The target is a NADAR domain-containing protein from the leotiomyceta fungi, possibly a single domain of it. Its site combines exposed strands, a largely hydrophobic helical surface and the surrounding loops.

Target sequence: MPSDKPRLYVALYPSGTTNNEERKYHWAFLGWKYEEVGLKNVRSTITLLTRILIAKVEYERRLVEIMRSQPVIQDDPNWRCRTWIASVLKELARDGKAVGTSQLDWETVEATARQCVASKTADGRYQRYEDLLKRKPTWDMLEIKETMT

Starting minibinder, 93 residues: KKKKFFLKVYFFFPGSLRKKGDKLAKSALALAKKNVGNSASLRKELRSLFTSFAKENGLKGFPVDLLTDVVVAAAEAAEEGPMEFYVPPEYYQ

This is the structural model for those sequences.
């Protein structure tokens, strides 16, 4: 039975840097209040590479409070948006309340996201303009399946 | 049009910029609502908004094009259903 709970995704965007694997992508969280099943196709932006579903959200206000509480470290050259995402996932796991069914292990999420983009890149998914206008590849880490190619 | 356009954008600016970030998010949302279905127009207006914000606040290296692209992406996704976008603070240098 599908849940009406909002979904939390990790999304990857191109960074403009192609020669540094650690800096190749920009990472962000996306929230989605309804499952995509049954929605009309909507043109995605050219820049979004993939979405990785990582959690069902139980308490949205609590989720935002956790995100706001994570430190912003501006003088550390190793601090990136990816670092902030990892700290958010760690706190969500410690909290145990803001999200329910979830995959919050950063190493697993990062590896899955990078693998999804690499596989789609090898398939030529991002090369044709008509393919870039389609809904973006989406992997569901909770059900372990691809939900959008 | 059966579905309401619903989008929330969150910026996580540190310290003294937090109120200005909240105001920026409201402005970006207003532009997205104004330009439902017209991503080209939204892109132009967001670039102007983020350029002005960076200039007014002395933000060197502010990623105008990146933020424009991701908010356009979020607005297009919001046409499918309610969408919340959480902008990582790395962009606040």
């Amino acid at each position: 039975m599908p849940s009406d709970k909002p979904r939390l995704y990790v999304a990857l965007y191109p960074s403009g840097t192609t020669n540094n694997e650690e800096r190749k992508y920009h990472w962000a969280f996306l929230g989605w209040k309804y499952e995509e099943v049954g929605l009309k196709n909507v043109r995605s932006t050219i820049t979004l590479l993939t979405r990785i579903l990582i959690a069902k959200v139980e308490y949205e206000r609590r989720l935002v409070e956790i995100m706001r509480s994570q430190p912003v470290i501006q003088d550390d050259p190793n601090w990136r948006c990816r670092t902030w995402i990892a700290s958010v996932l760690k706190e969500l796991a410690r909290d145990g309340k803001a999200v329910g069914t979830s995959q919050l292990d950063w190493e697993t999420v990062e590896a899955t996201a990078r693998q999804c983009v690499a596989s789609k890149t090898a398939d030529g998914r991002y090369q044709r303009y008509e393919d870039l206008l389609k809904r973006k590849p989406t992997w569901d880490m909770l059900e372990i399946k691809e939900t959008m190619t | 049009k059966k579905k309401k356009f619903f989008l929330k954008v969150y910026f996580f600016f540190p310290g003294s910029l937090r109120k200005k970030g909240d105001k920026l998010a409201k402005s970006a949302l207003a532009l997205a609502k104004k330009n439902v279905g017209n991503s080209a127009s939204l892109r132009k207006e967001l670039r102007s908004l983020f350029t002005s914000f960076a200039k007014e606040n002395g933000l060197k290296g502010f990623p105008v094009d990146l933020l424009t692209d991701v908010v356009v992406a979020a607005a297009e996704a919001a046409e499918e259903g309610p969408m919340e976008f959480y902008v990582p603070p790395e962009y606040y240098q």

Nothing here is measured; every structure and outcome is computed. Initially, the binder's second strand pairs with target F29 and G31, while its third helix lies across target Y13, H26 and T45. Each step alters the parent sequence, meaning the best design so far.

If A73D is tested, it should come out ahead of the starting sequence. Alanine on the third helix only rests against target T45. Aspartate keeps that contact and adds a hydrogen bond to target T47 as the pose shifts, suggesting that this threonine-rich loop suits a polar partner. The change is kept.

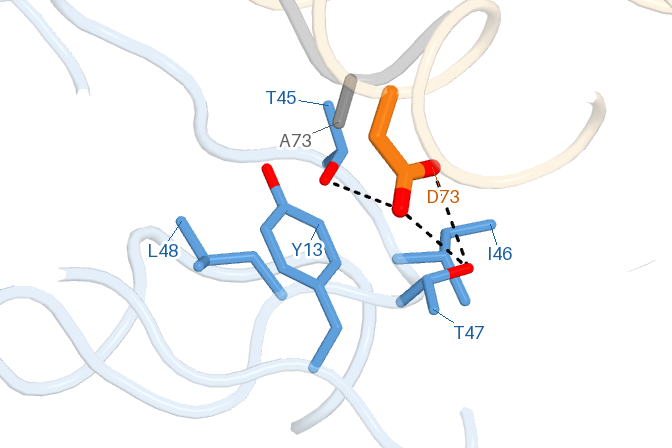
A73D near target Y13, T45 and T47, with the old side chain gray, the new one orange and target residues blue. Dashes in these pictures mark polar contacts in a single prediction; the text follows the consensus of the predictions, so the two can differ.

Per the model, L66F+E84W probably boosts affinity greatly. On the third helix, phenylalanine reaches target Y13 as well as H26. On the second strand, tryptophan retains the backbone bond to target G31, adds packing against P6 and K33, and removes a negative charge beside target E60. Both broader packing and relief of repulsion may contribute. Both changes carry forward.

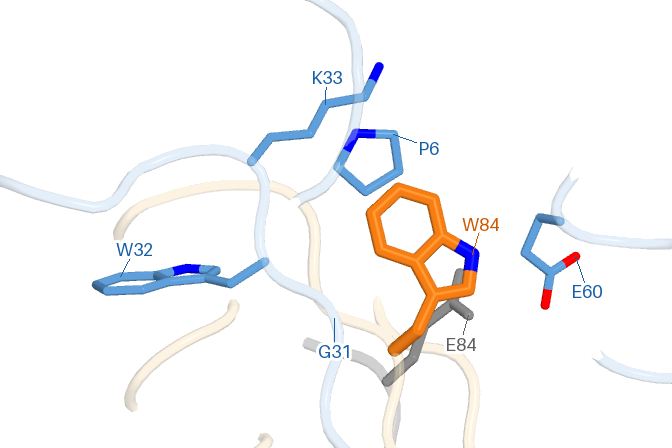
E84W with target P6, G31, K33 and E60.

The predicted effect of M83Y+P89A on binding is neutral. Tyrosine on the second strand keeps methionine's contact with target W32 but loses L30. In the following loop, alanine gives up proline's packing against target V72, W79 and W84. The contacts do not explain why these losses cost so little. The parent sequence stays.

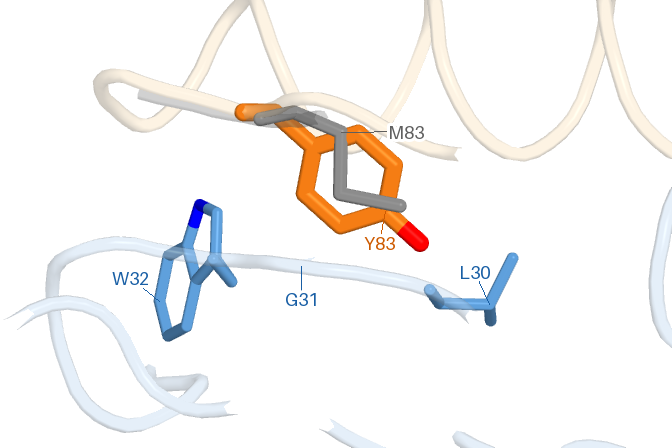
M83Y beside target L30, G31 and W32.

D73A+W84E versus the parent sequence, in predicted binding: a large advantage to the parent. Alanine loses the hydrogen bond that binder D73 now makes to target Y13, and glutamate again puts a negative charge near target E60. Binder D69 also loses hold of target T47. Either reversal could contribute, and neither is kept.

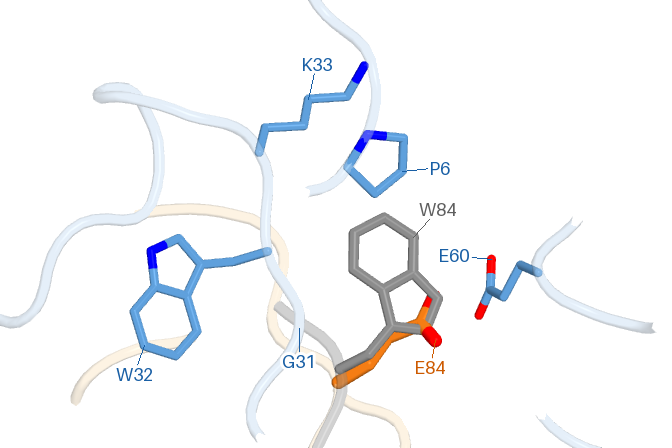
W84E with target P6, G31, K33 and E60.

Here's my read on the prediction for V70P: probably a loss in affinity. Both residues touch target Y13, but proline lacks the backbone amide hydrogen that a helix uses and may distort the third helix. Binder F85 also loses contact with target A28. Valine stays.

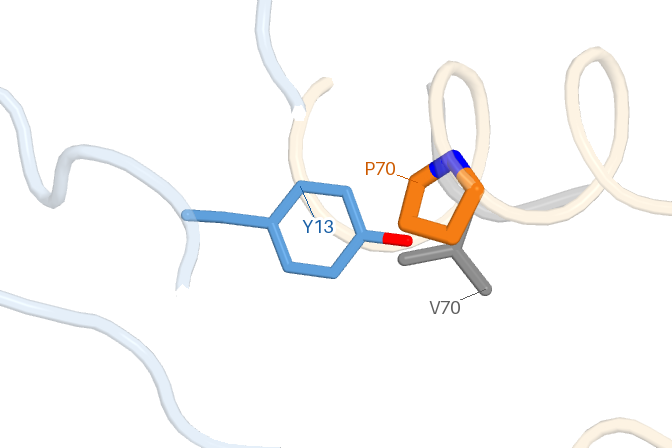
V70P against target Y13.

As a result of R43L+F85V, predicted affinity increases sharply. Binder R43, on the second helix, only grazes target T45, and leucine makes no lasting contact. On the second strand, valine keeps target L30 but gives up A28. The contacts do not account for the gain, though valine's preference for strands might play a part. Both changes enter the parent sequence.

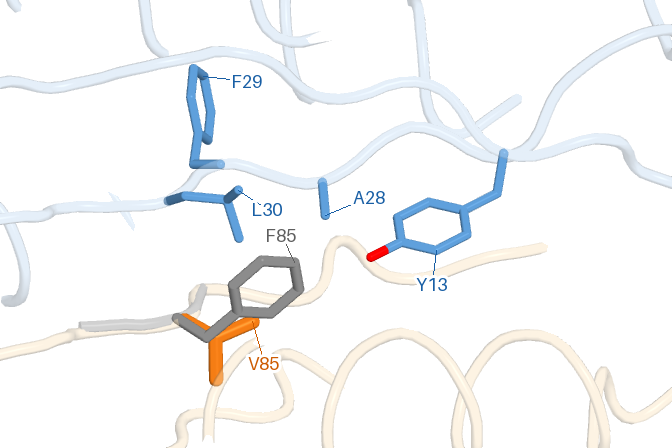
F85V near target Y13, A28 and L30.

If E80F is tested, it should come out level with the parent sequence. Glutamate, late in the third helix, touches target G38. Phenylalanine instead meets target V37, N41 and V42 and forms a backbone bond with E35. These new contacts bring no apparent benefit, and the change is set aside.

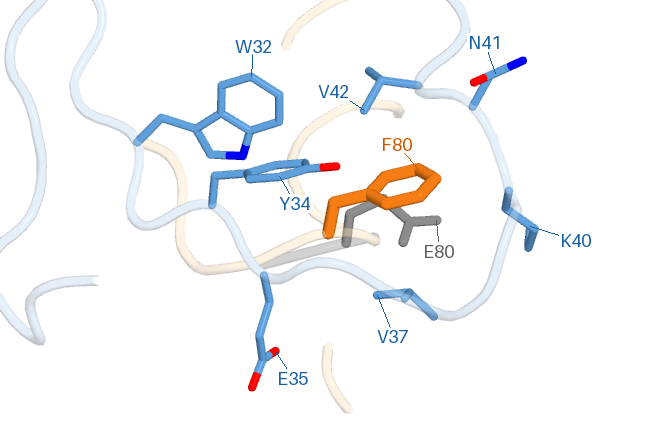
E80F among target E35, V37, N41 and V42.

Per the model, W84T+Y92N probably does not alter affinity. Threonine keeps the backbone bond to target G31 and trades tryptophan's packing for a hydrogen bond to target E60. Asparagine in the binder's tail loses a faint contact with target Q74. This suggests that avoiding a negative charge matters more than bulk at binder position 84. Neither change is adopted.

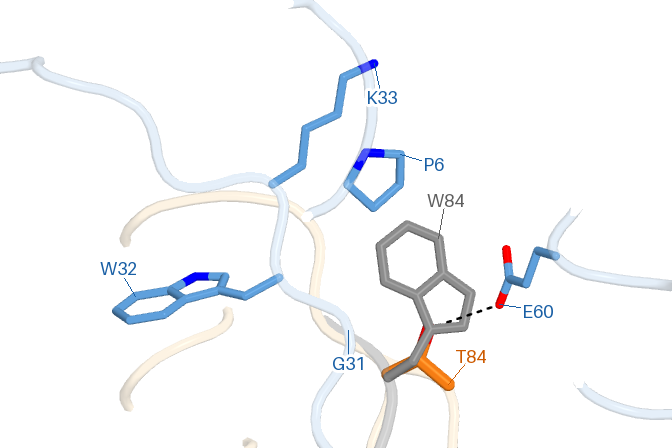
W84T with target P6, G31 and E60.

The computed effect of E80D+E90R on binding is neutral. Aspartate exchanges contact with target G38 for L39 and bonds to the backbone at E35 and K40. In the tail, arginine loses glutamate's hydrogen bonds to target H26 and Q74 and merely brushes W79 and C81. Binder E79 gains a salt bridge to target K40, so gains and losses may cancel. The parent sequence stands.

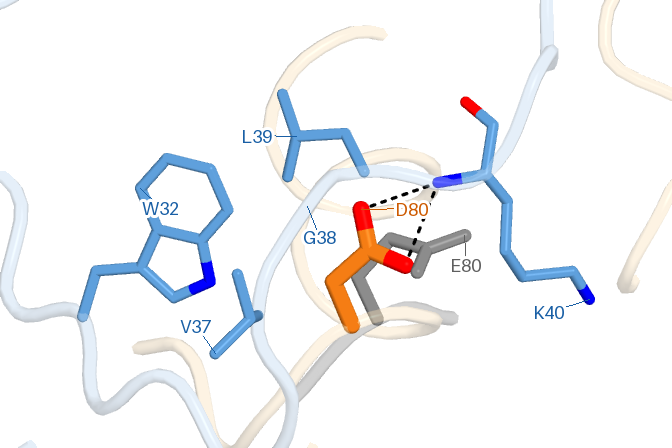
E80D beside target G38, L39 and K40.

P82R+V85S versus the parent sequence, in modelled binding: the parent leads by a wide margin. Arginine, just before the second strand, loses proline's packing and backbone bond with target K33. Serine gains a backbone bond to target G31 but gives up valine's hydrophobic contact with L30. The strand is plausibly less well seated, although the blame cannot be divided. Both changes are dropped.

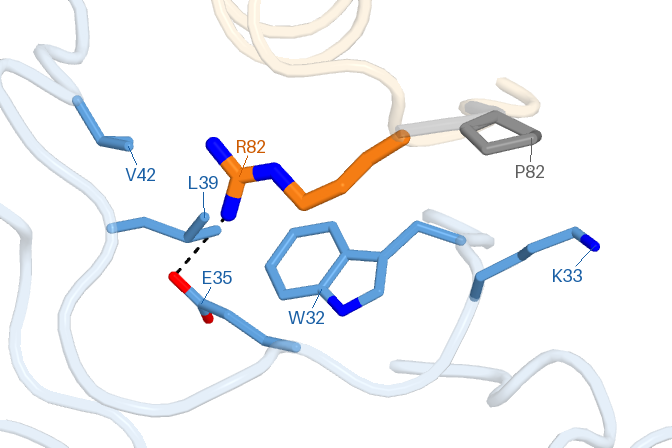
P82R near target W32, K33 and E35.

My read on binder V72T: probably no real difference in predicted affinity. Threonine resembles valine in size and branching, and both lean on target T45 from the third helix. This spot seems to tolerate a hydroxyl without rewarding it. Valine remains.

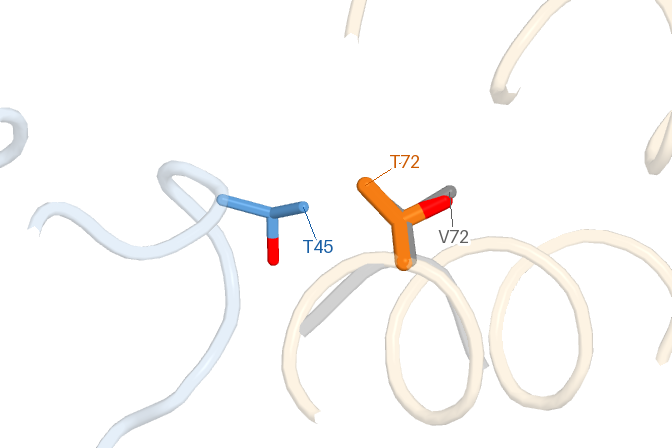
V72T against target T45.

With F66Y+P89V, predicted affinity holds. Tyrosine preserves phenylalanine's packing against target Y13 and H26, as expected of a similar ring. Valine leaves proline's place against target V72, W79 and W84 and makes a backbone hydrogen bond to Q74. Binder P89 again looks replaceable, but the pair is not carried forward.

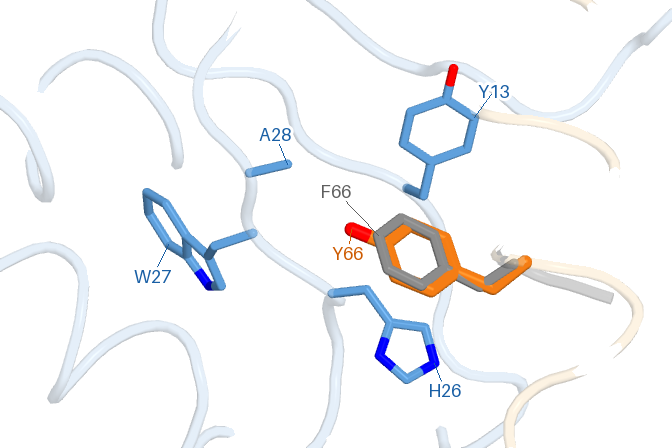
F66Y beside target Y13 and H26.

If Y10F is tested, it should finish even with the parent sequence. The ring on the first strand still meets target V64, but without its hydroxyl it no longer bonds to target E60. Binder Y86 loses its bond to that glutamate too, so neither bond appears essential. Tyrosine stays.

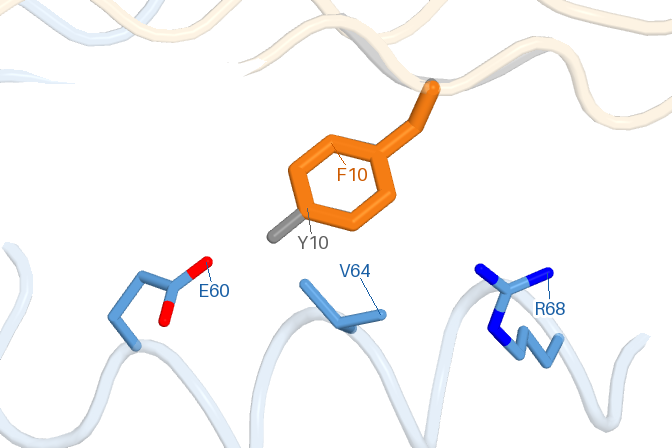
Y10F with target E60, V64 and R68.

Per the model, P82E probably leaves affinity unchanged. Glutamate maintains both the packing and the backbone bond with target K33. Proline itself therefore seems unnecessary here, at least when those contacts survive. The parent sequence is retained.

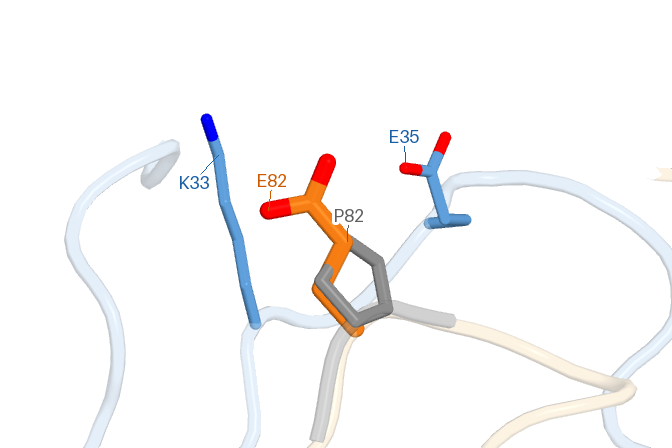
P82E near target K33 and E35.

The predicted effect of D73I on binding is detrimental. In the current parent sequence, aspartate hydrogen-bonds to target Y13 and to both the side chain and backbone of T45. Isoleucine offers only packing, against target L39, T45 and L48. Together with alanine's poorer showing, this points to a need for hydrogen-bond acceptors here. Aspartate stays.

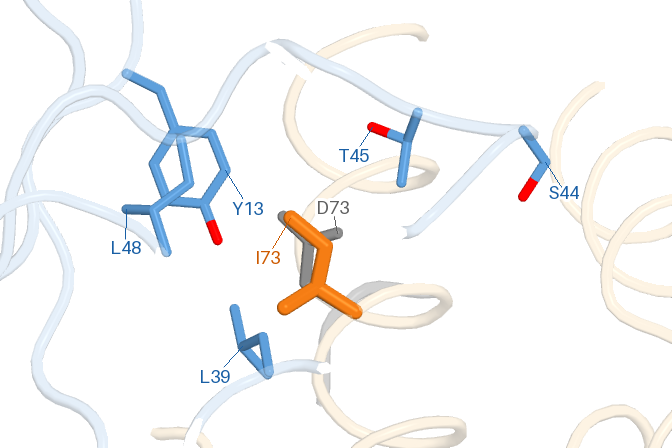
D73I among target Y13, L39, T45 and L48.

F66L+Y91H versus the parent sequence, in computed binding: advantage to the parent. Leucine still touches target Y13 and H26, though it may fit their rings less well than phenylalanine does. Histidine in the tail keeps contact with target Q74 and bonds to its backbone, but loses P77. Either change could be responsible, and both are rejected.

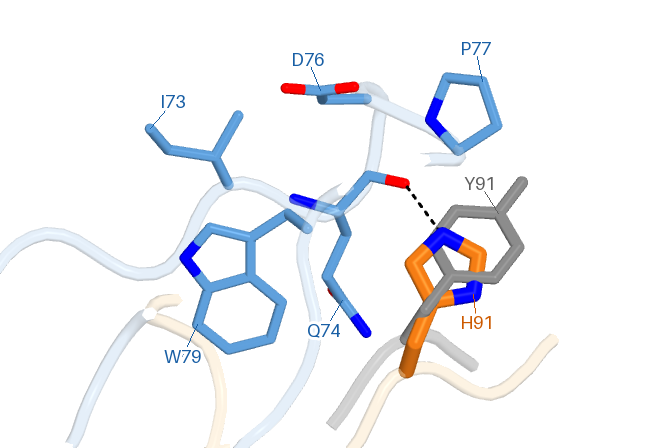
Y91H beside target Q74 and P77.

My read on E80K: probably no real difference in modelled affinity. Lysine gives up contact with target G38 and only skims W32 and V42. Acidic, aromatic and basic residues fare alike, suggesting that this side chain contributes little. The change is not kept.

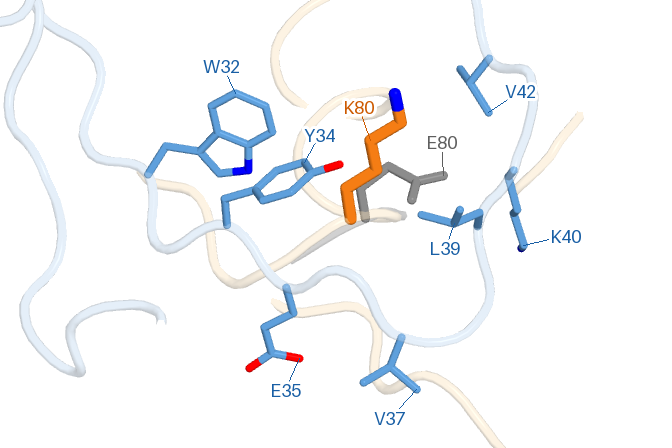
E80K near target W32, E35 and V42.

The best design overall is the start with R43L+L66F+A73D+E84W+F85V. It is predicted to bind far better than the start, with a confidently modelled interface.

Final sequence: KKKKFFLKVYFFFPGSLRKKGDKLAKSALALAKKNVGNSASLLKELRSLFTSFAKENGLKGFPVDFLTDVVVDAAEAAEEGPMWVYVPPEYYQ

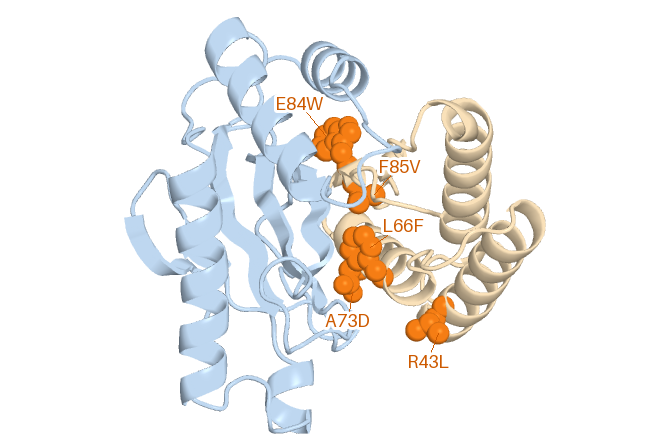
The final complex, with the target pale blue, the binder pale orange and side chains that differ from the start as orange spheres.

The predictions favor a binder that pairs a strand with target F29 and G31 and lays a helix across target Y13 and T45. The clearest preference is aspartate at binder position 73, where it accepts hydrogen bonds that alanine and isoleucine side chains cannot. Paired changes suggest an aromatic ring at binder position 66, an uncharged residue such as tryptophan or threonine at 84, and valine at 85, whose benefit is not separated from that of leucine at 43. Binder F12, Y86 and P88 supply hydrophobic packing around target M67, F29 and W84, though no step varies them.

Binder positions 10, 72 and 80 tolerate the replacements tried, as do 83, 89 and 90 within paired changes. The predictions argue against proline at binder position 70 in the helix, a negative charge at 84 facing target E60, and changes at 82 and 85 that together surrender their contacts with target K33 and L30.